User: The face of this target I want to bind mixes oily side chains (leucine, isoleucine, tyrosine, phenylalanine) with a scatter of aspartates and glutamates. A binder has to cover the grease without leaving those negative charges unanswered. The target is the endoribonuclease YbeY from a Rhodospirillaceae bacterium: MADSIIIDISVDETLAEDVPDELLESVASLARCAWSWINKSEETAEISLLLTGDAHMRELNKIYRDQDRPTNVLSFVSEEVEAPKADNAPILLGDIVLAYGIIGEEAKRHGKTFADHICHMAVHGVLHLAGYDHETGAEAEKMRVLETEILAAAGIGDPYQNWIDGAA
The starting binder is a nanobody: EVQLVESGGGVVQPGGSLRLSCVASRISLSLIRIAWYRQTPGNQRDWLATIGPNGITRYADSVKGRFTVSRDNAKNTVYLQMNSLRPEDTALYYCRDGYGKYWGQGTLVTVSS

The predicted pose of the binder on its target:
């Protein structure tokens, strides 16, 4: 019904690379798909997505995670406990930040298109906002299965195919 | 350490206007979402408005049409323009970063005759 989800996608204005509109649409589409796959609520949700460079990702990772290095994706679960569902106010789920450079390097290393890999990272980020985690082996397996299902529904191949990242 | 500092609160008559400011330090507002909240004694903080890095805004129905959030990245500042103020708008007003770690200390708005 009012099952809409608001994907607020932004590109860091200091990002040197041009980001095609088609890529932004794909990222937003996959984030929306991921949320509707797992969402059990009828409340309108909001998710913020930011594509940024590695330097700014490093800054965020340092400030918010105490790790002075860039990373491919950061997710920030909203800590705003919703008041009684008021009016039309969306439920803020949180923020996803994607590091354009690192994601590109990872895509090359793993033989994936950039578009497929960044969409996978967006799906991964949405699952984190929804409370999924990979701290334990069981949690990691559940999350990987879910990611694979969501991506397959969007026509993206299994990101966890048994590719040799190094000798097993 | 990131800091958020609100200012611009004060006493105003019903129907009046105020503009609140939220100045950020040690992080660029171009990278983060900022939201405004208010709190009356004994109650939870109520979300009022949000502005994202791309300038997209959202408003709670209770303030839609009366409050406007805006951003000036050159000054690393977010504003809350409050018009047509009512006694029920009396509250402590806070800004918060969208990544959920930092709150300002708040600025008091009192609407009274």
What does it already do there?

Model: Everything here, structures and outcomes alike, is calculated; nothing has been measured. Residues are numbered sequentially along each chain. In the starting model, the binder's Tyr99 in CDR3 sits among the target's Leu60, Tyr64, Phe76, Asp95 and Val97. Arg33 in CDR1 pairs with the target's Asp95, Arg58 in CDR2 with Glu46, and Arg96 in CDR3 with Glu79.

User: First step: Arg33Glu in CDR1 with Tyr99Trp in CDR3. Is binding to the target tightened or loosened?

Model: Loosened, the predictions say. Arg33 had a salt bridge with the target's Asp95; Glu33 loses it and sits near Glu80, another negative charge. Trp99 keeps Tyr64 and Phe76 and gains a hydrogen bond to Asp95, but gives up Leu60 and Val97. The charge reversal probably hurts, though the pair can't be separated. The parent sequence stays.

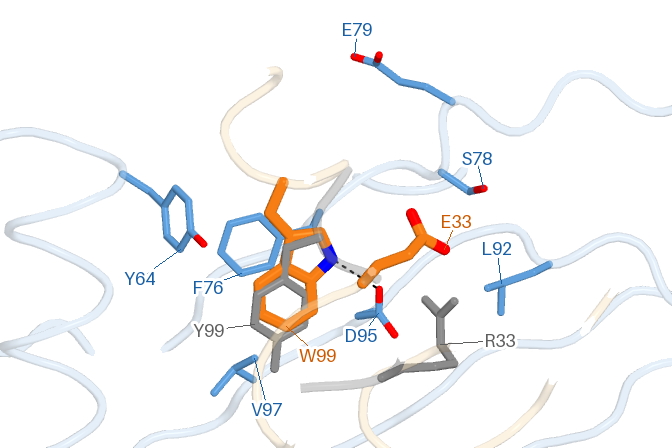
Arg33Glu and Tyr99Trp, old side chains gray and new ones orange, near the target's Tyr64, Glu79, Leu92 and Asp95 in blue. Each close-up shows one of several predicted models, with close polar atoms joined by dashes; the discussion ignores those that don't recur across predictions.

User: Next, Arg33Met with Tyr99His. Should I expect binding to stay intact, or change?

Model: Change, and much for the worse, by prediction. The model can't place this variant reliably, so its new contacts are unknown. What is at risk is clear: Arg33's salt bridge with Asp95 and Tyr99's broad nonpolar packing. Methionine carries no charge to answer Asp95, a likely part of the problem, but histidine came along too. Neither replacement is kept.

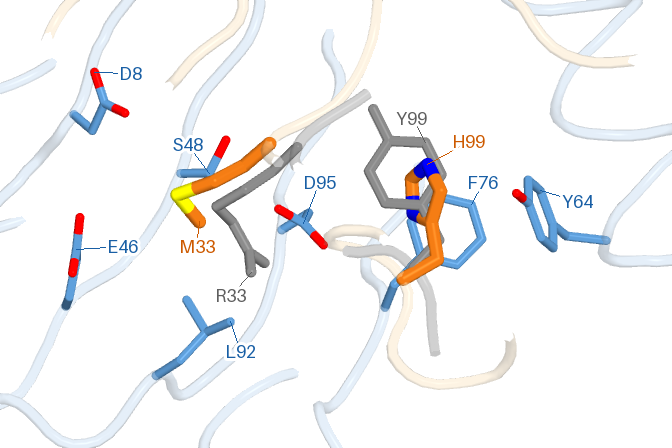
Arg33Met and Tyr99His beside the target's Tyr64, Phe76, Leu92 and Asp95.

User: Would swapping the parent sequence for the Arg33Tyr, Asp97Lys variant improve the design? Asp97 is in CDR3.

Model: No, a large predicted setback. Again there is no dependable model of the variant. In the parent, Arg33 pairs with Asp95 and Asp97 hydrogen-bonds to the target's Tyr64. Tyrosine is neutral, so it can't replace the salt bridge; lysine reverses the charge at 97. Which matters more is unresolved, and the parent sequence stands.

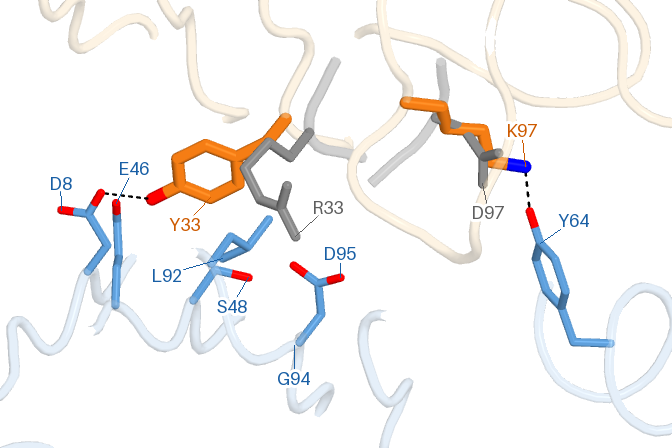
Arg33Tyr and Asp97Lys near the target's Tyr64, Leu92 and Asp95.

User: Summarise the binding consequence of Arg26Ala in CDR1 with Tyr99Phe in CDR3.

Model: Enhanced binding, as modelled. Position 26 only grazes the target's Glu59 and Ile63, before and after. Phe99 still covers Leu60, Tyr64, Phe76 and Asp95, losing just Val97, while the binder's Leu31 now also reaches Leu60. Tyrosine's hydroxyl seems dispensable here, though the gain belongs to the pair. Both replacements carry forward into the new parent sequence.

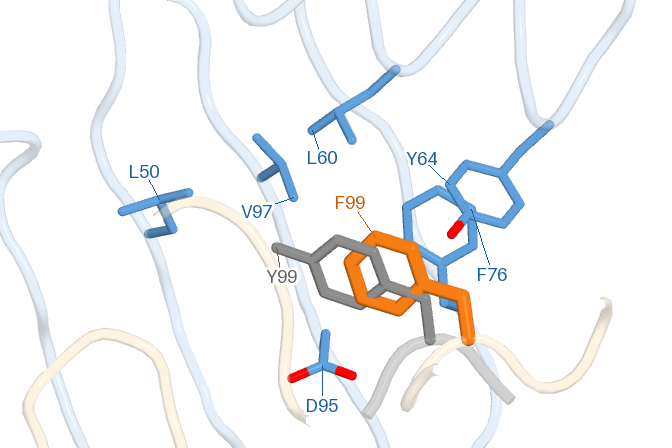
Tyr99Phe among the target's Leu60, Tyr64, Phe76, Asp95 and Val97.

User: Gain, loss or no change from Gly100Val, next door in CDR3?

Model: A loss, according to the predictions. Gly100 makes only slight contact with the target's Glu79. Val100 packs against Tyr64, but the neighbouring Arg96 loses its salt bridge with Glu79. The bulkier side chain may disturb the loop enough to cancel its own nonpolar contact. Glycine stays.

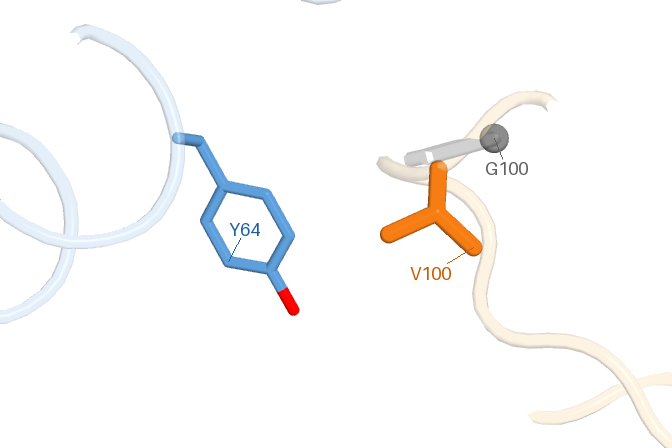
Gly100Val beside the target's Tyr64.

User: Would Arg58Lys, in CDR2, make the binder better?

Model: Probably not; it is predicted to come out about level. Arg58 forms salt bridges with the target's Asp8 and Glu46 and also packs along Glu46. Lys58 keeps both salt bridges and loses only the packing. Positive charge is probably what counts most here, and both residues supply it. The parent sequence keeps its arginine.

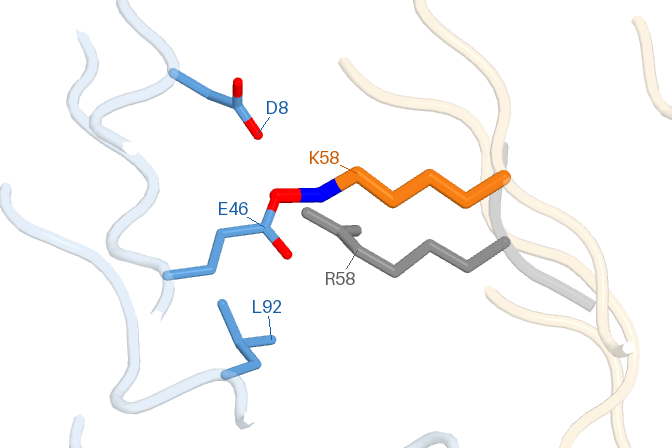
Arg58Lys facing the target's Asp8 and Glu46.

User: Now Ser28Thr in CDR1. Is binding tightened or loosened?

Model: Tightened, in the computed ranking. Ser28 merely brushes the target's Glu59. Thr28 hydrogen-bonds to it through both its backbone and its side chain, and Ile56 in CDR2 now packs against Asp8. This is a lone replacement, so the gain is its own, and the new hydrogen bonds are the likeliest reason. Thr28 joins the parent sequence.

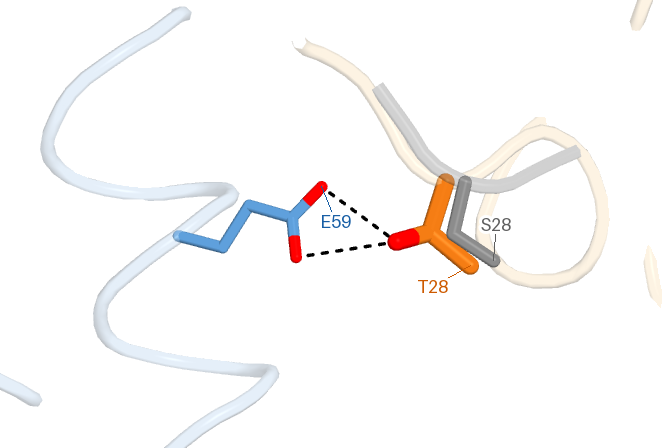
Ser28Thr next to the target's Glu59.

User: Should I expect Asn54Ser, in CDR2, to leave binding intact or change it?

Model: Change it, for the worse and by a wide margin, if the predictions hold. Asn54 has only light contact with the target's Asp8, Ser10 and Ser48, and Ser54 actually gains a hydrogen bond to Asp8. Elsewhere, though, Thr28 loses both hydrogen bonds to Glu59, and Leu31 trades Leu60 for Asp12. Those losses may contribute, but they don't fully account for so large a drop. Asn54 stays.

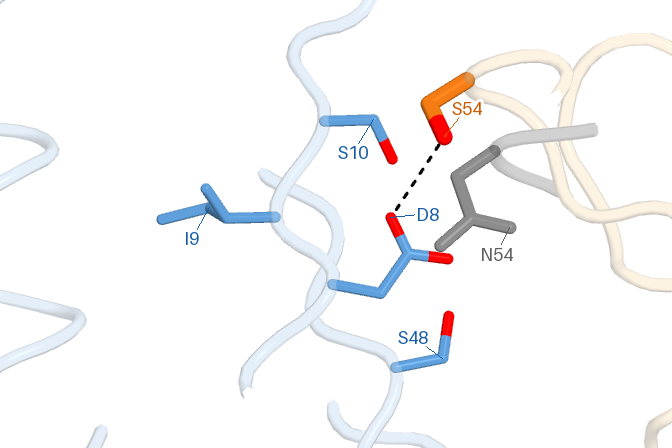
Asn54Ser near the target's Asp8, Ser10 and Ser48.

User: Would swapping in the Ile27Leu, Leu31Ile variant, both in CDR1, improve on the parent sequence?

Model: No, it is a lateral change by prediction. Leu27 keeps Tyr64 but drops Ile63; Ile31 keeps His56 and Leu60 and adds Leu50. These side chains are similarly sized and equally oily, which probably explains the tie. The pair is not carried forward.

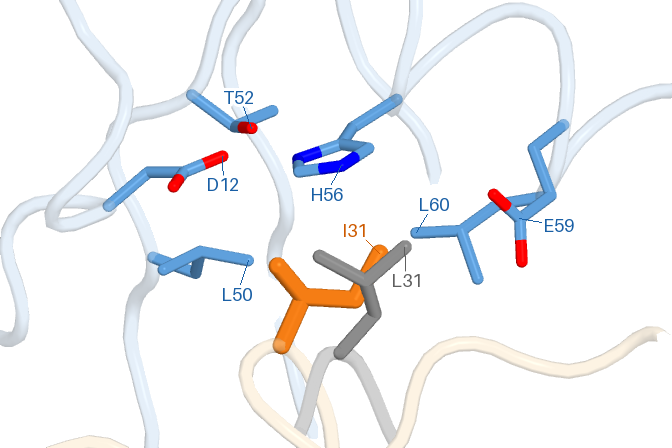
Leu31Ile among the target's Leu50, His56 and Leu60.

User: Summarise the binding consequence of Ile56Leu with Tyr59Phe, both in the CDR2 region.

Model: Reduced binding, as computed. The contacts don't explain it: position 56 packs on the target's Asp8 either way, and position 59 has no steady contact with either residue. I can't say which replacement is responsible. The parent sequence remains.

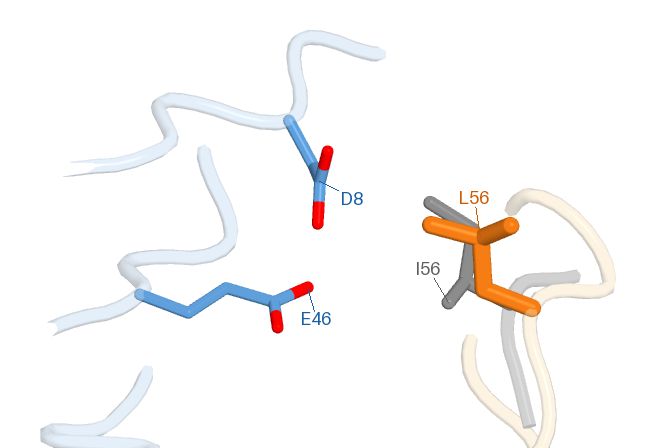
Ile56Leu near the target's Asp8 and Glu46.

User: Back to CDR3 with Phe99Ile. Gain, loss or no change?

Model: No change to speak of, the predictions suggest. Phe99 packs on the target's Tyr64, Phe76 and Asp95; Ile99 keeps the first two. Leu31 picks up Leu50, and Asn54 contacts Ser10 more firmly. An oily side chain without a ring seems able to do this job. Phe99 is retained.

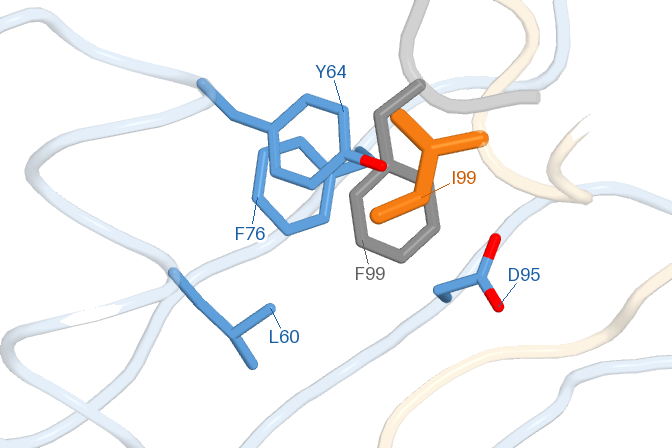
Phe99Ile beside the target's Tyr64, Phe76 and Asp95.

User: And would Phe99Met make the binder better?

Model: Probably not; it is predicted to perform about the same. Met99, like isoleucine, holds Tyr64 and Phe76 and lets go of Asp95. That again suggests an aromatic ring isn't essential at this position. The parent sequence is unchanged.

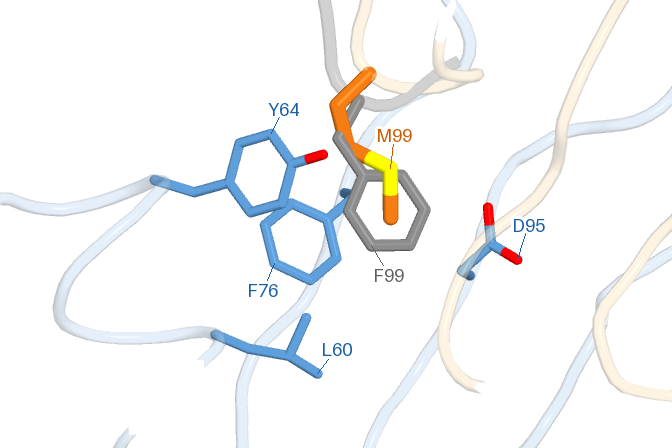
Phe99Met beside the target's Tyr64, Phe76 and Asp95.

User: Next is Leu31Phe with Ile32Tyr, neighbours in CDR1. Tightened or loosened?

Model: Loosened, and severely, in the predictions. Leu31 packs on the target's His56 and Leu60, while Ile32 only skims Leu60 and Tyr64. The variant has no trustworthy modelled pose, so its own contacts can't be read. Two larger aromatic side chains may be too bulky here, but the pair leaves the culprit open. Neither is kept.

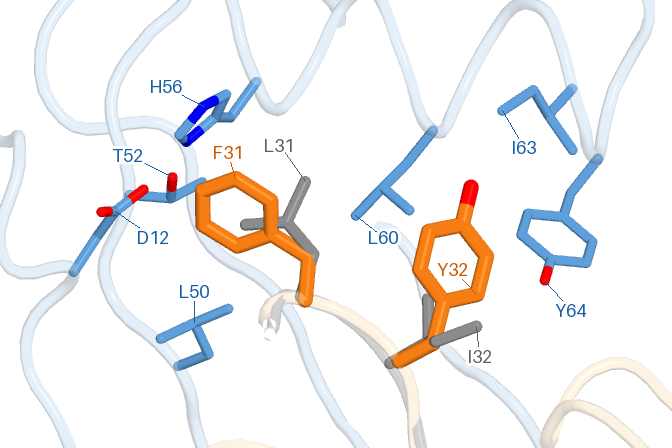
Leu31Phe and Ile32Tyr, laid onto the earlier design's pose, near the target's His56, Leu60 and Tyr64.

User: Does Thr28Phe in CDR1 with Asp97Ile in CDR3 leave binding intact, or change it?

Model: It changes binding, much for the worse, by prediction. Thr28 has its hydrogen bonds to the target's Glu59, and Asp97 both hydrogen-bonds to and packs on Tyr64. Phenylalanine and isoleucine have no polar side-chain groups to replace those bonds, a plausible reason for the fall. The variant's pose is too uncertain to show more, and the parent sequence holds.

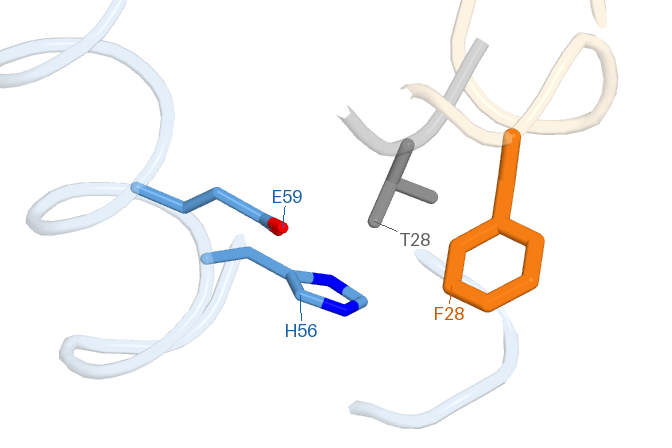
Thr28Phe near the target's His56 and Glu59.

User: Would swapping the parent sequence for the Leu31Ser, Arg33His variant, both in CDR1, help?

Model: No, a heavy predicted setback. Leu31 covers His56 and Leu60, and Arg33 packs on Leu92 and pairs with Asp95. Serine is small and polar, a poor stand-in for leucine's oily surface, and histidine is a less dependable positive charge than arginine. With no reliable pose, the blame can't be divided. Both originals stay.

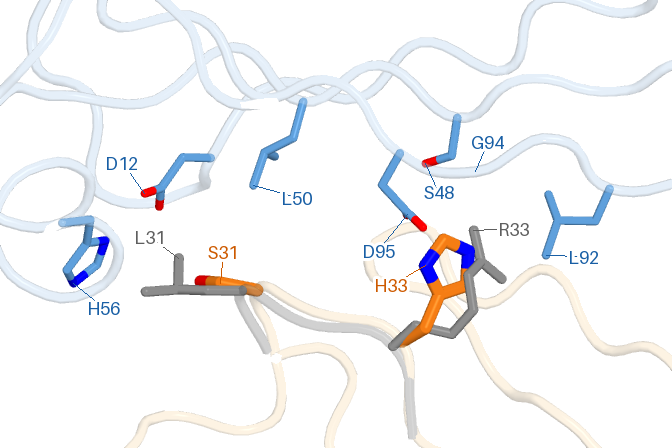
Leu31Ser and Arg33His, laid onto the earlier design's pose, near the target's His56, Leu92 and Asp95.

User: Summarise the binding consequence of Ile34Met in CDR1 with Phe99Thr in CDR3.

Model: Enhanced binding, as predicted. Position 34 has no steady target contact before or after. Thr99 still packs on Tyr64 and Phe76 but no longer on Asp95, which Arg33 now packs against as well. Arg96 loses its salt bridge with Glu79, so the contacts give no clear reason for the gain. It belongs to the pair, and both replacements enter the parent sequence.

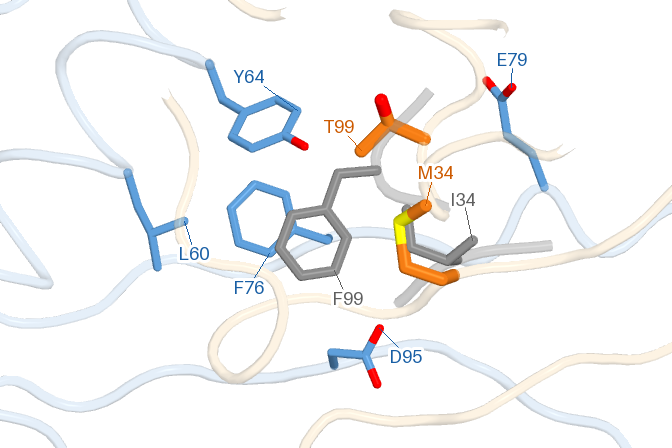
Ile34Met and Phe99Thr near the target's Tyr64, Phe76, Glu79 and Asp95.

User: Where does that leave the design?

Model: This last parent sequence is the best overall, predicted to be far better than the start. It carries Arg26Ala, Ser28Thr, Ile34Met and Tyr99Thr: EVQLVESGGGVVQPGGSLRLSCVASAITLSLIRMAWYRQTPGNQRDWLATIGPNGITRYADSVKGRFTVSRDNAKNTVYLQMNSLRPEDTALYYCRDGTGKYWGQGTLVTVSS

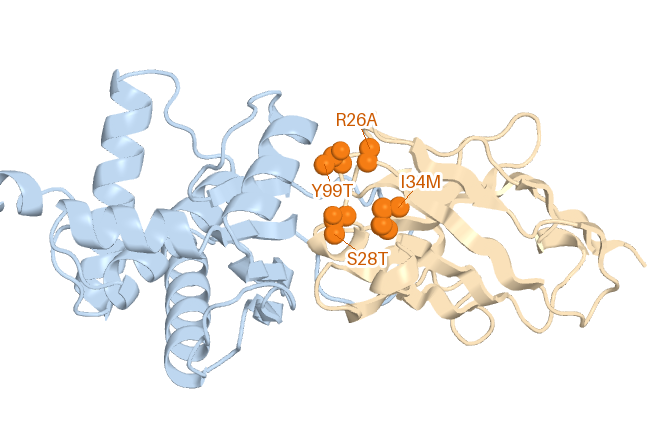
The whole complex, target pale blue and binder pale orange, with the side chains that differ from the start as orange spheres.

User: So what does this target want from a binder?

Model: The predictions favor positive charge facing its acids. Keep arginine at 33 for Asp95: glutamate, methionine, tyrosine and histidine all fell in losing pairs. At 58, arginine or lysine serves Asp8 and Glu46. Arg96's bridge to Glu79 looks less critical, since it vanished in both a losing and a winning step.

Around the oily patch, keep leucine or isoleucine at 31; phenylalanine and serine there belonged to failing pairs. Position 99 needs a side chain that packs on Tyr64 and Phe76, not necessarily an aromatic one: phenylalanine, isoleucine and methionine rank level, and threonine did better alongside Ile34Met. Tryptophan and histidine look riskier, though each was tried only with a change at Arg33.

For polar contacts, favor threonine at 28 for Glu59 and aspartate at 97 for Tyr64. Leave Asn54 and Gly100 alone, since single replacements at each were predicted to hurt. Above all, avoid putting negative charge at 33, and be wary of trading polar partners for grease.